Q: What surface of the target does this binder cover?

A: The target is a phage tail protein, possibly just one domain of it. The binder, a 75-residue minibinder, covers an exposed strand edge, the helix beside it and part of the N-terminal segment. All structures and outcomes here are computed predictions, untested by experiment.

Q: The target sequence is: MRSMNMHTASFYDPTGRIIGVMRGPRESVDATAQVTGHPFVDGEGNPESQYVRENTLVPRPESPAILARHTLSALPIPCTIKIGDIAYPCNDTTAELAFDQPGTYQVTVEAWPYLNKEFTVENSPL

The starting binder is: EPYEYEEIDRNGRLQRYYVYATYLIVGDPDESAEFLKKNLKVAKQLGAKKIRVFQRIDDDGNIVIRIEMDFLIPN

The two are predicted to dock like this:
Amino acid sequence: MRSMNMHTASFYDPTGRIIGVMRGPRESVDATAQVTGHPFVDGEGNPESQYVRENTLVPRPESPAILARHTLSALPIPCTIKIGDIAYPCNDTTAELAFDQPGTYQVTVEAWPYLNKEFTVENSPL
Amino acid sequence: EPYEYEEIDRNGRLQRYYVYATYLIVGDPDESAEFLKKNLKVAKQLGAKKIRVFQRIDDDGNIVIRIEMDFLIPN
Repeated sequence: MRSMNMHTASFYDPTGRIIGVMRGPRESVDATAQVTGHPFVDGEGNPESQYVRENTLVPRPESPAILARHTLSALPIPCTIKIGDIAYPCNDTTAELAFDQPGTYQVTVEAWPYLNKEFTVENSPL
Repeated sequence: EPYEYEEIDRNGRLQRYYVYATYLIVGDPDESAEFLKKNLKVAKQLGAKKIRVFQRIDDDGNIVIRIEMDFLIPN
């Protein structure tokens, strides 16, 4: 029963994104790695809050994005700016937001490996 | 968490089991089938007397598989 030392492993892709978490005997972990071709690190990673960097589970960093009025700045390159259900690819450190209608909008900046960052934007009639 | 249980077999003999679980979280259905297939093979190679599989979909849409491996506890 020597092989019954339990291990927890987080499998990841080339960008460090966690794609599978496994807990089981080391032989099970090794067999899974051989079949899938994915590398792993020890530990139970959380795909939403963590990723793998330099063979280590680390927190996904806070996004550097900031909003002043209708200008997003300090954007990672590349990023995706989501407004409602629509995603806009962005390859600049800044983006000007423009809205056809008055209202309150939720704007999300997504850029791997940063945590998503959400802003509430007011678009007033004047 | 490992656990133990006992049962009486059809011959009236007390059988004691120690249970280990392999726990898999996989987002891709094709990968989940391959993971399960290979891990069932490993469970047999490790000497599990019984193997039980539980599967669900979590809130993020990931396939979560738990494989329980029951090992006889010798006297």

How do they fit together?

A: The binder's second strand pairs with the target's strand, with backbone hydrogen bonds from binder Tyr23 to target Arg23 and from binder Ile25 to target Val21. The binder's first helix lies against the target's helix. This design is the first reference, and any mutant that improves on the reference replaces it.

Q: Binder Ile25 also packs against target Val21, while Glu1 has no steady contact. With Glu1 to Leu and Ile25 to Val, would predicted binding get stronger?

A: No, it is predicted to weaken, and the mutant has no reliable pose. Valine may pack less well at the strand pairing, but the two mutations cannot be separated.

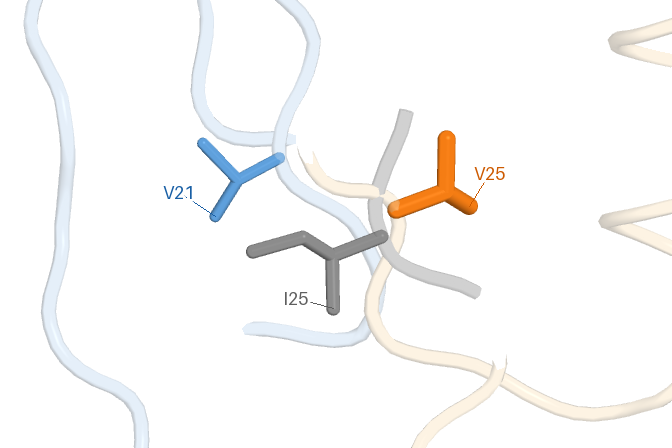
Ile25 to Val is laid onto the reference pose beside target Val21, with the old side chain gray, the new one orange and the target blue. The close-ups each come from a single predicted structure, whose polar contacts are dashed; the text goes by what most predictions agree on, which may be fewer bonds.

Q: Binder Tyr23 bonds to target Arg23 through its backbone. Would Tyr23 to Val be a step backward?

A: No, a predicted step forward, and this mutant becomes the reference. Val23 keeps the same hydrogen bond, so the contacts do not explain the gain. Valine's branched side chain favors strands and may steady this one.

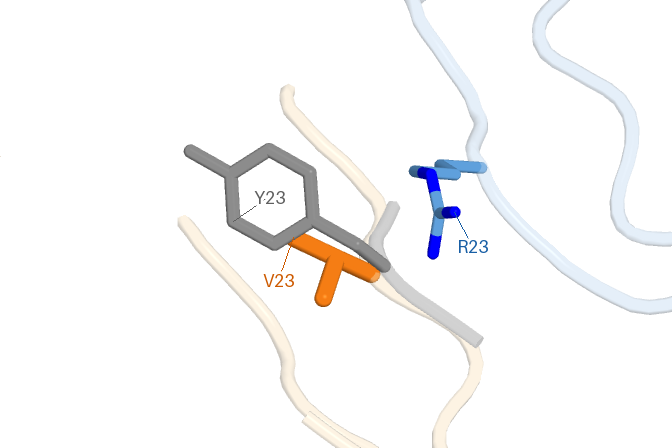
Tyr23 to Val is shown with target Arg23.

Q: Binder Ala21 only grazes target Met6, Arg23 and Gly24. Would Ala21 to Leu be a gain or a loss?

A: A predicted loss, with no dependable placement on the target. Light contact need not mean spare room, and leucine may be too large here.

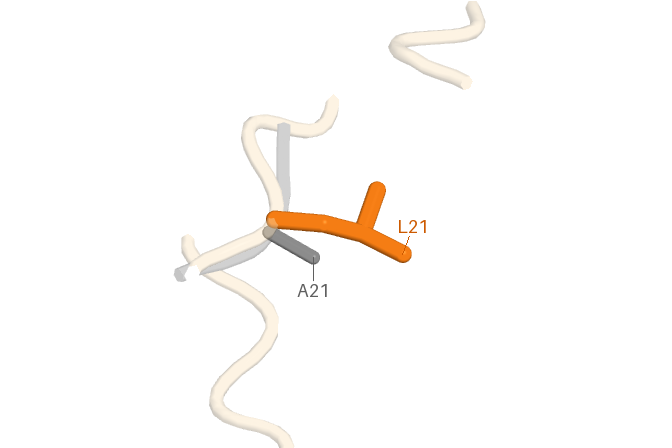
Ala21 to Leu is shown with no target residue near enough to draw.

Q: Binder Leu46 rests on target Pro25 and Glu27. Would Leu46 to Tyr strengthen modelled binding?

A: No, modelled binding weakens sharply, and the pose is uncertain. A long, rigid aromatic side chain probably cannot fit where leucine does.

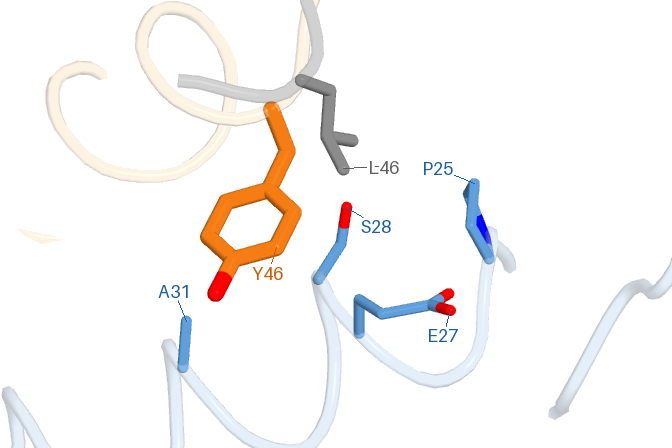
Leu46 to Tyr is shown among target Pro25, Glu27, Ser28 and Ala31.

Q: On the same binder helix, Val42 touches target Ser28 and Ala31. Would Val42 to Leu be a setback?

A: Yes, predicted binding worsens greatly, and no trustworthy pose emerges. Those small target residues let the helices approach closely, so leucine's extra reach may push them apart.

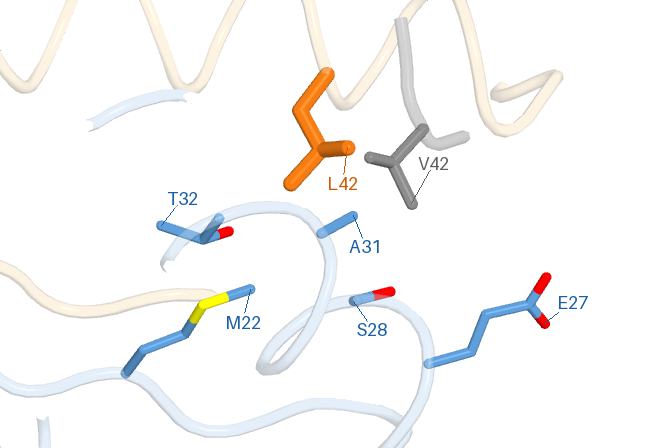
Val42 to Leu is shown with target Met22, Glu27, Ser28, Ala31 and Thr32.

Q: Binder Ile25 still pairs with the backbone of target Val21. Is Ile25 to Glu a gain or a loss?

A: A large predicted loss, without a settled pose. Glutamate could make the same backbone bond, which suggests that the side chain matters too. Isoleucine is hydrophobic and suits strands, whereas a charge is costly to shield from water.

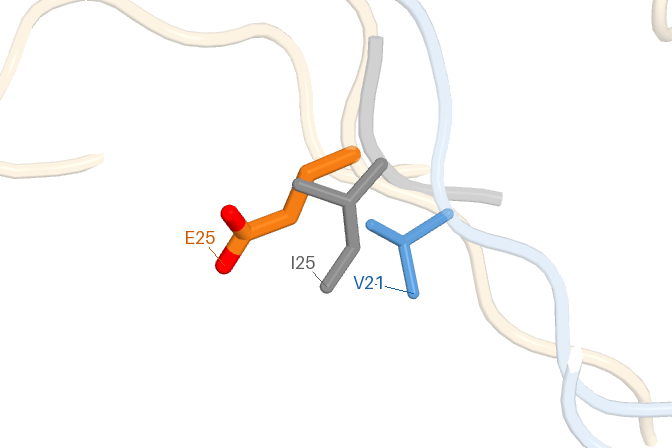
Ile25 to Glu is laid onto the reference pose beside target Val21.

Q: Asp60, in a binder loop, sits near the like charge of target Glu48. With Asp60 to His, would predicted binding get stronger?

A: No, it is expected to stay about the same, so the reference stands. His60 packs against target Glu48 and removes the repulsion, but water may already screen those charges.

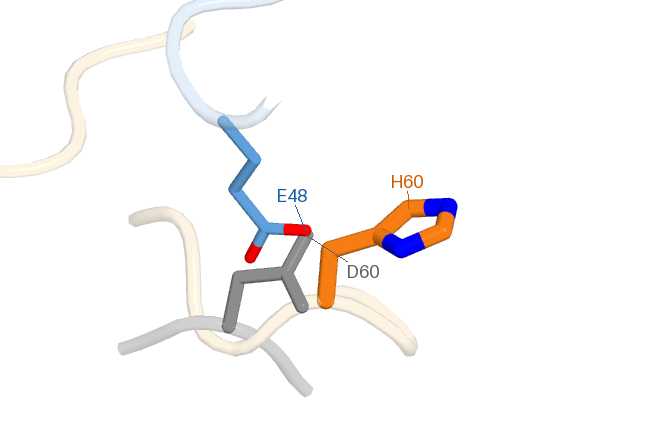
Asp60 to His is shown with target Glu48.

Q: Binder Ala21 skims target Met6, Arg23 and Gly24, and binder Glu31 hydrogen-bonds to target His38. Would Ala21 to Lys with Glu31 to Ser be a step backward?

A: Yes, computed binding worsens. Lys21 makes a backbone bond to target Arg23, Ser31 has no steady partner, and the pose shifts, taking binder Tyr20 off target Met4. Added bulk on the strand or the lost helix contact could be responsible.

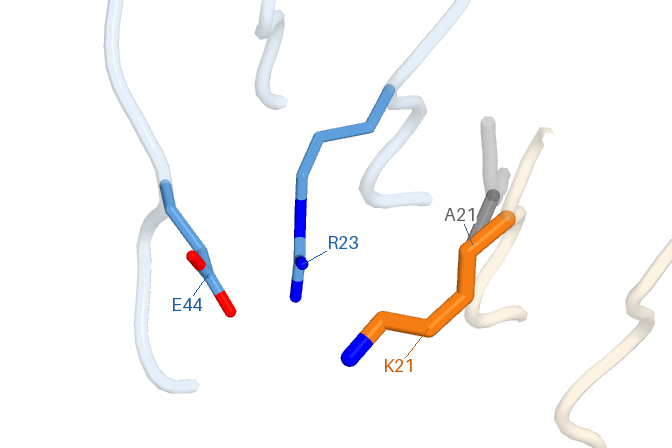
Ala21 to Lys is shown with target Arg23 and Glu44, the old binder laid onto the new pose.

Q: Phe35, on the binder's helix, contacts target Phe11 and Thr32. Would Phe35 to Met be a gain or a loss?

A: A large predicted gain, making this the reference. Met35 lies against target Thr32 and Thr36. Binder Glu34 now reaches target Thr36, binder Lys38 target Ala31, and binder Tyr18 target Met1. Flexible methionine probably lets the helices settle together better than a rigid ring does.

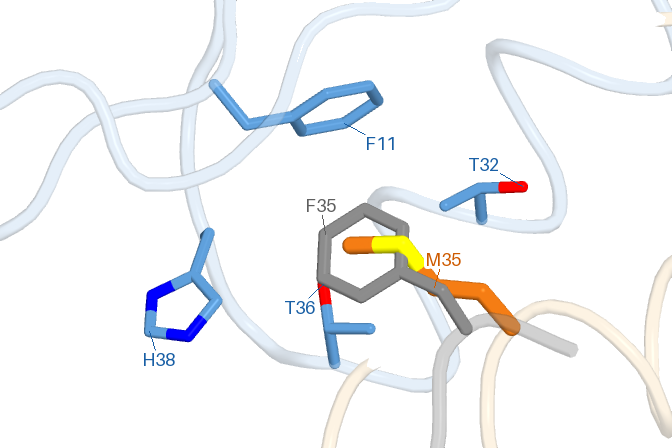
Phe35 to Met is shown among target Phe11, Thr32, Thr36 and His38.

Q: Binder Glu31 bonds to target His38, and binder Glu34 leans on target Val35 and Thr36. Would Glu31 to Arg with Glu34 to Asp strengthen predicted binding?

A: No, it is predicted to weaken greatly. Arg31 forms a salt bridge with target Asp13 and touches target Ile19, but also approaches the positive target Arg17. The shorter Asp34 loses contact, and binder Met35 leaves both threonines. The disturbed helix packing may outweigh the salt bridge, though neither mutation can be singled out.

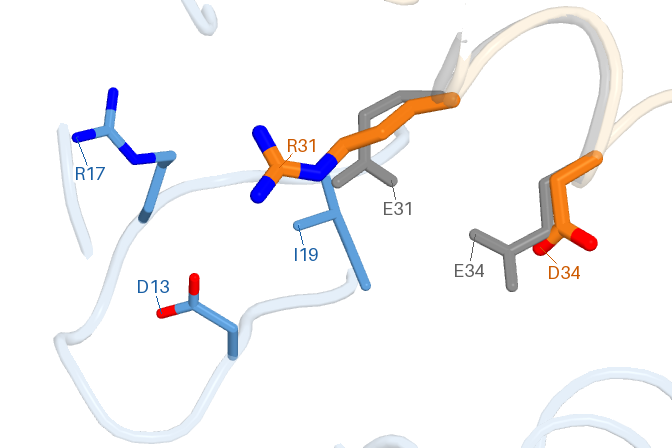
Glu31 to Arg and Glu34 to Asp are shown with target Asp13, Arg17 and Ile19, the old binder laid onto the new pose.

Q: Binder Thr22 sits against target Gly24, and binder Glu34 against target Val35 and Thr36. Would Thr22 to Asp with Glu34 to Gln set the binder back?

A: Yes, modelled binding worsens. Asp22 touches target Met22 and hydrogen-bonds to target Ser28, but Gln34 makes no lasting contact, and binder Met35 again leaves the threonines. The cost may come from partly burying a charge, from looser helix packing, or from both.

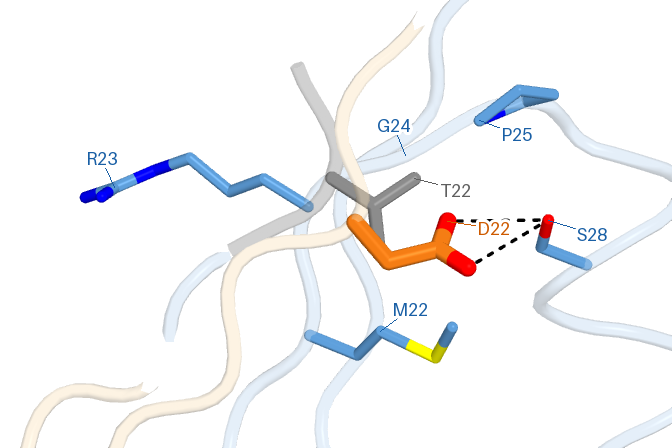
Thr22 to Asp is shown with target Met22, Arg23, Gly24, Pro25 and Ser28.

Q: Binder Tyr18 touches target Met1, and binder Glu31 bonds to target His38. Is Tyr18 to Val with Glu31 to Leu a gain or a loss?

A: A predicted gain, and both mutations enter the reference. Leu31 packs against target Ile19 and Thr36, while Val18 has no steady contact and binder Met35 gives up target Thr36. Hydrophobic packing may be worth more than the old hydrogen bond, but valine could also help by favoring the strand.

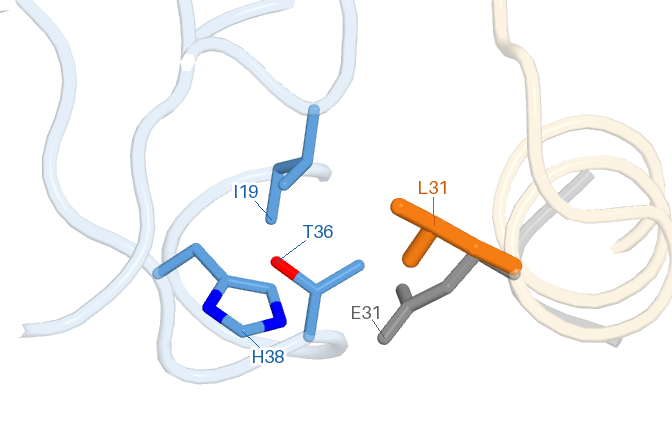
Glu31 to Leu is shown with target Ile19, Thr36 and His38.

Q: Binder Glu4 brushes target Met1. Binder Tyr20 hydrogen-bonds to the backbone of target Arg2 and Met4 and lies on target Met4 and Met6. With Glu4 to Phe and Tyr20 to Gln, would predicted binding get stronger?

A: No, it is predicted to be far weaker. Phe4 finds no stable partner, and Gln20 only grazes target Met6, Arg23 and Gly24. The pose shifts, with binder Thr22 replacing Val23 as the backbone partner of target Arg23. Losing tyrosine's ring and hydroxyl may hurt, but this pair cannot establish that.

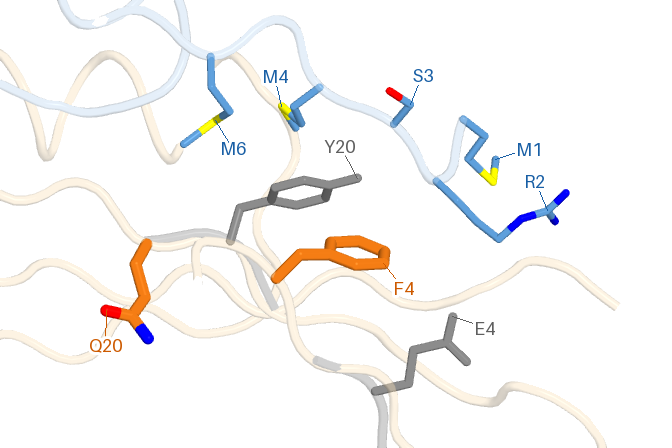
Tyr20 to Gln and Glu4 to Phe are shown with target Met1, Arg2, Ser3, Met4 and Met6.

Q: Would Glu4 to Phe alone, replacing that faint contact with target Met1, be a step backward?

A: Yes, a large one in the prediction. Phe4 again has no steady contact, yet the pose shifts: binder Tyr3 and Val19 meet target Met6, and binder Tyr20 loses its bond to target Arg2 and its packing on target Met4. The mutation may act indirectly through the binder's sheet. Since it does so much harm alone, the effect of Tyr20 to Gln remains unknown.

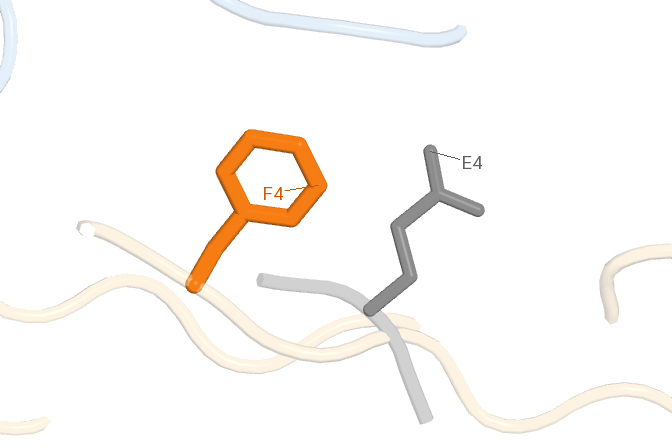
Glu4 to Phe is shown with the old binder laid onto the new pose and no target residue near enough to draw.

Q: Binder Ala21 lightly meets target Met6, Arg23 and Gly24, and binder Val42 now rests on target Glu27 and Ser28. Would Ala21 to Trp with Val42 to Asn be a gain or a loss?

A: A large predicted loss. Trp21 packs against target Met6 and Arg23, and Asn42 hydrogen-bonds to target Ser28, but binder Leu46 loses target Arg2 and Pro25. Either mutation could be responsible, since both positions also fare poorly with leucine and seem to prefer compact residues.

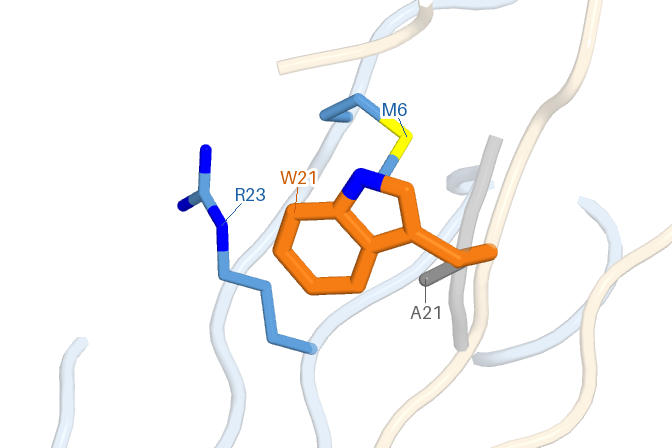
Ala21 to Trp is shown with target Met6 and Arg23.

Q: Binder Lys38 lies across target Ala31 and Val35. Would Lys38 to Phe strengthen computed binding?

A: No, computed binding weakens instead. Phe38 keeps both contacts and adds target Thr32, while binder Leu46 loses its backbone bond to target Arg2. The local contacts do not explain the decline, though lysine may better suit a partly exposed site.

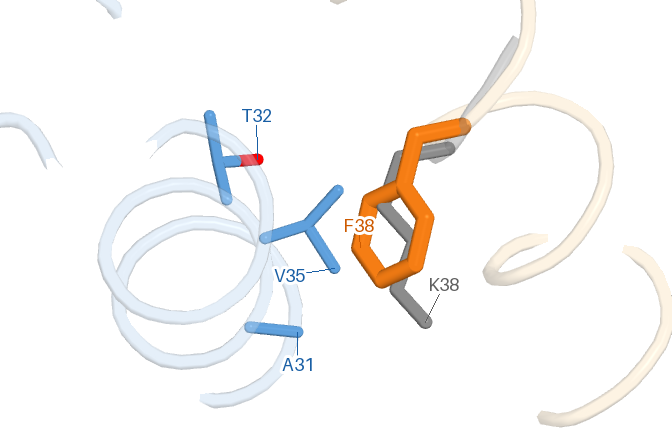
Lys38 to Phe is shown with target Ala31, Thr32 and Val35.

Q: Binder Asn39 hydrogen-bonds to target Thr32. Would Asn39 to Gln be a setback?

A: Yes, predicted binding worsens greatly. Gln39 keeps that bond, adds others to target Ser28 and touches target Met22, while binder Leu46 loses target Met4. The longer side chain may wedge the surfaces out of alignment despite its added contacts.

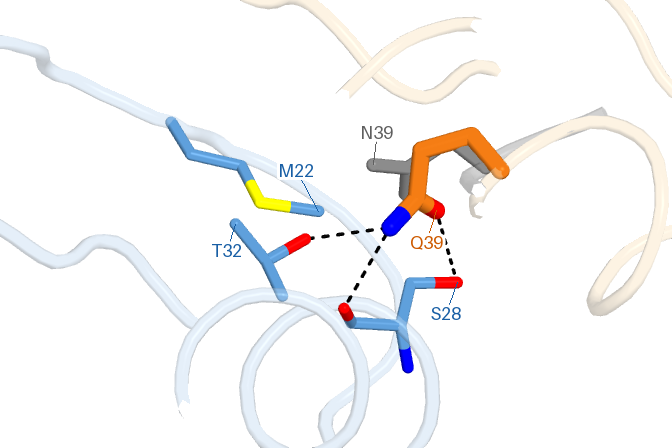
Asn39 to Gln is shown with target Met22, Ser28 and Thr32.

Q: Binder Asp60 remains near the negative target Glu48. Is Asp60 to Glu a gain or a loss?

A: Neither, by prediction, and the reference stays. Glu60 keeps the like-charge pairing, and binder Leu46 loses its bond to target Arg2 at no evident cost. As with histidine, this loop position seems to matter little.

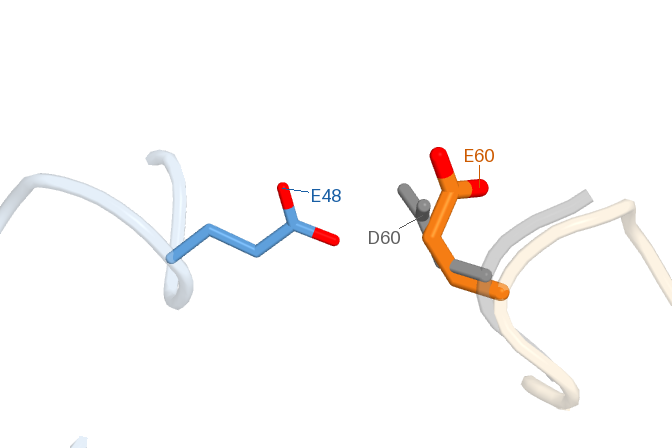
Asp60 to Glu is shown with target Glu48.

Q: Which design ranks best overall?

A: The one carrying Tyr18 to Val, Tyr23 to Val, Glu31 to Leu and Phe35 to Met. It is predicted to bind far better than the start, with a confidently modelled interface. Its sequence is: EPYEYEEIDRNGRLQRYVVYATVLIVGDPDLSAEMLKKNLKVAKQLGAKKIRVFQRIDDDGNIVIRIEMDFLIPN

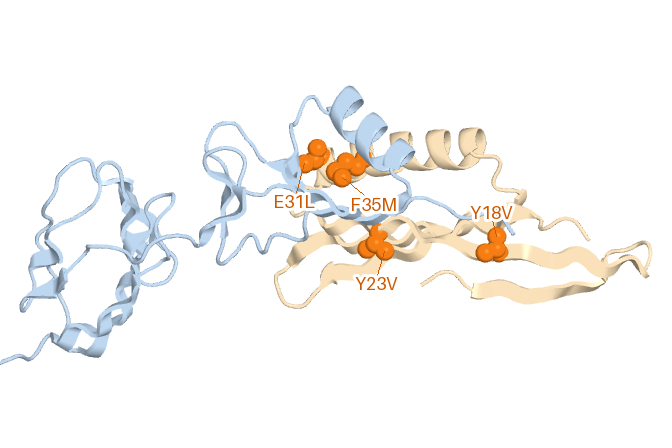
The final complex has the target pale blue and the binder pale orange, with side chains that differ from the start as orange spheres.

Q: What does this target want from a binder?

A: The predictions favor a paired strand and a closely fitted helix. On the strand, they favor branched hydrophobic residues, binder Val23 and Ile25, opposite target Arg23 and Val21, and a small alanine at binder position 21. Binder Leu24 covers target Met22, and binder Tyr20 engages the target's N-terminal segment, though no mutant isolates either contribution.

On the binder's helix, they favor flexible Met35 and short, polar Asn39 at target Thr32, Lys38 across target Ala31 and Val35, compact Val42 at target Ser28, and Leu46 at target Pro25. Binder Leu31 against target Ile19 is favored jointly with binder Val18.

They disfavor enlarging binder positions 21, 39, 42 or 46, placing glutamate at 25, or placing phenylalanine at 4 or 38, while position 60 tolerates both replacements. Extra hydrogen bonds or a salt bridge bring no predicted benefit in mutants that also lose the existing packing.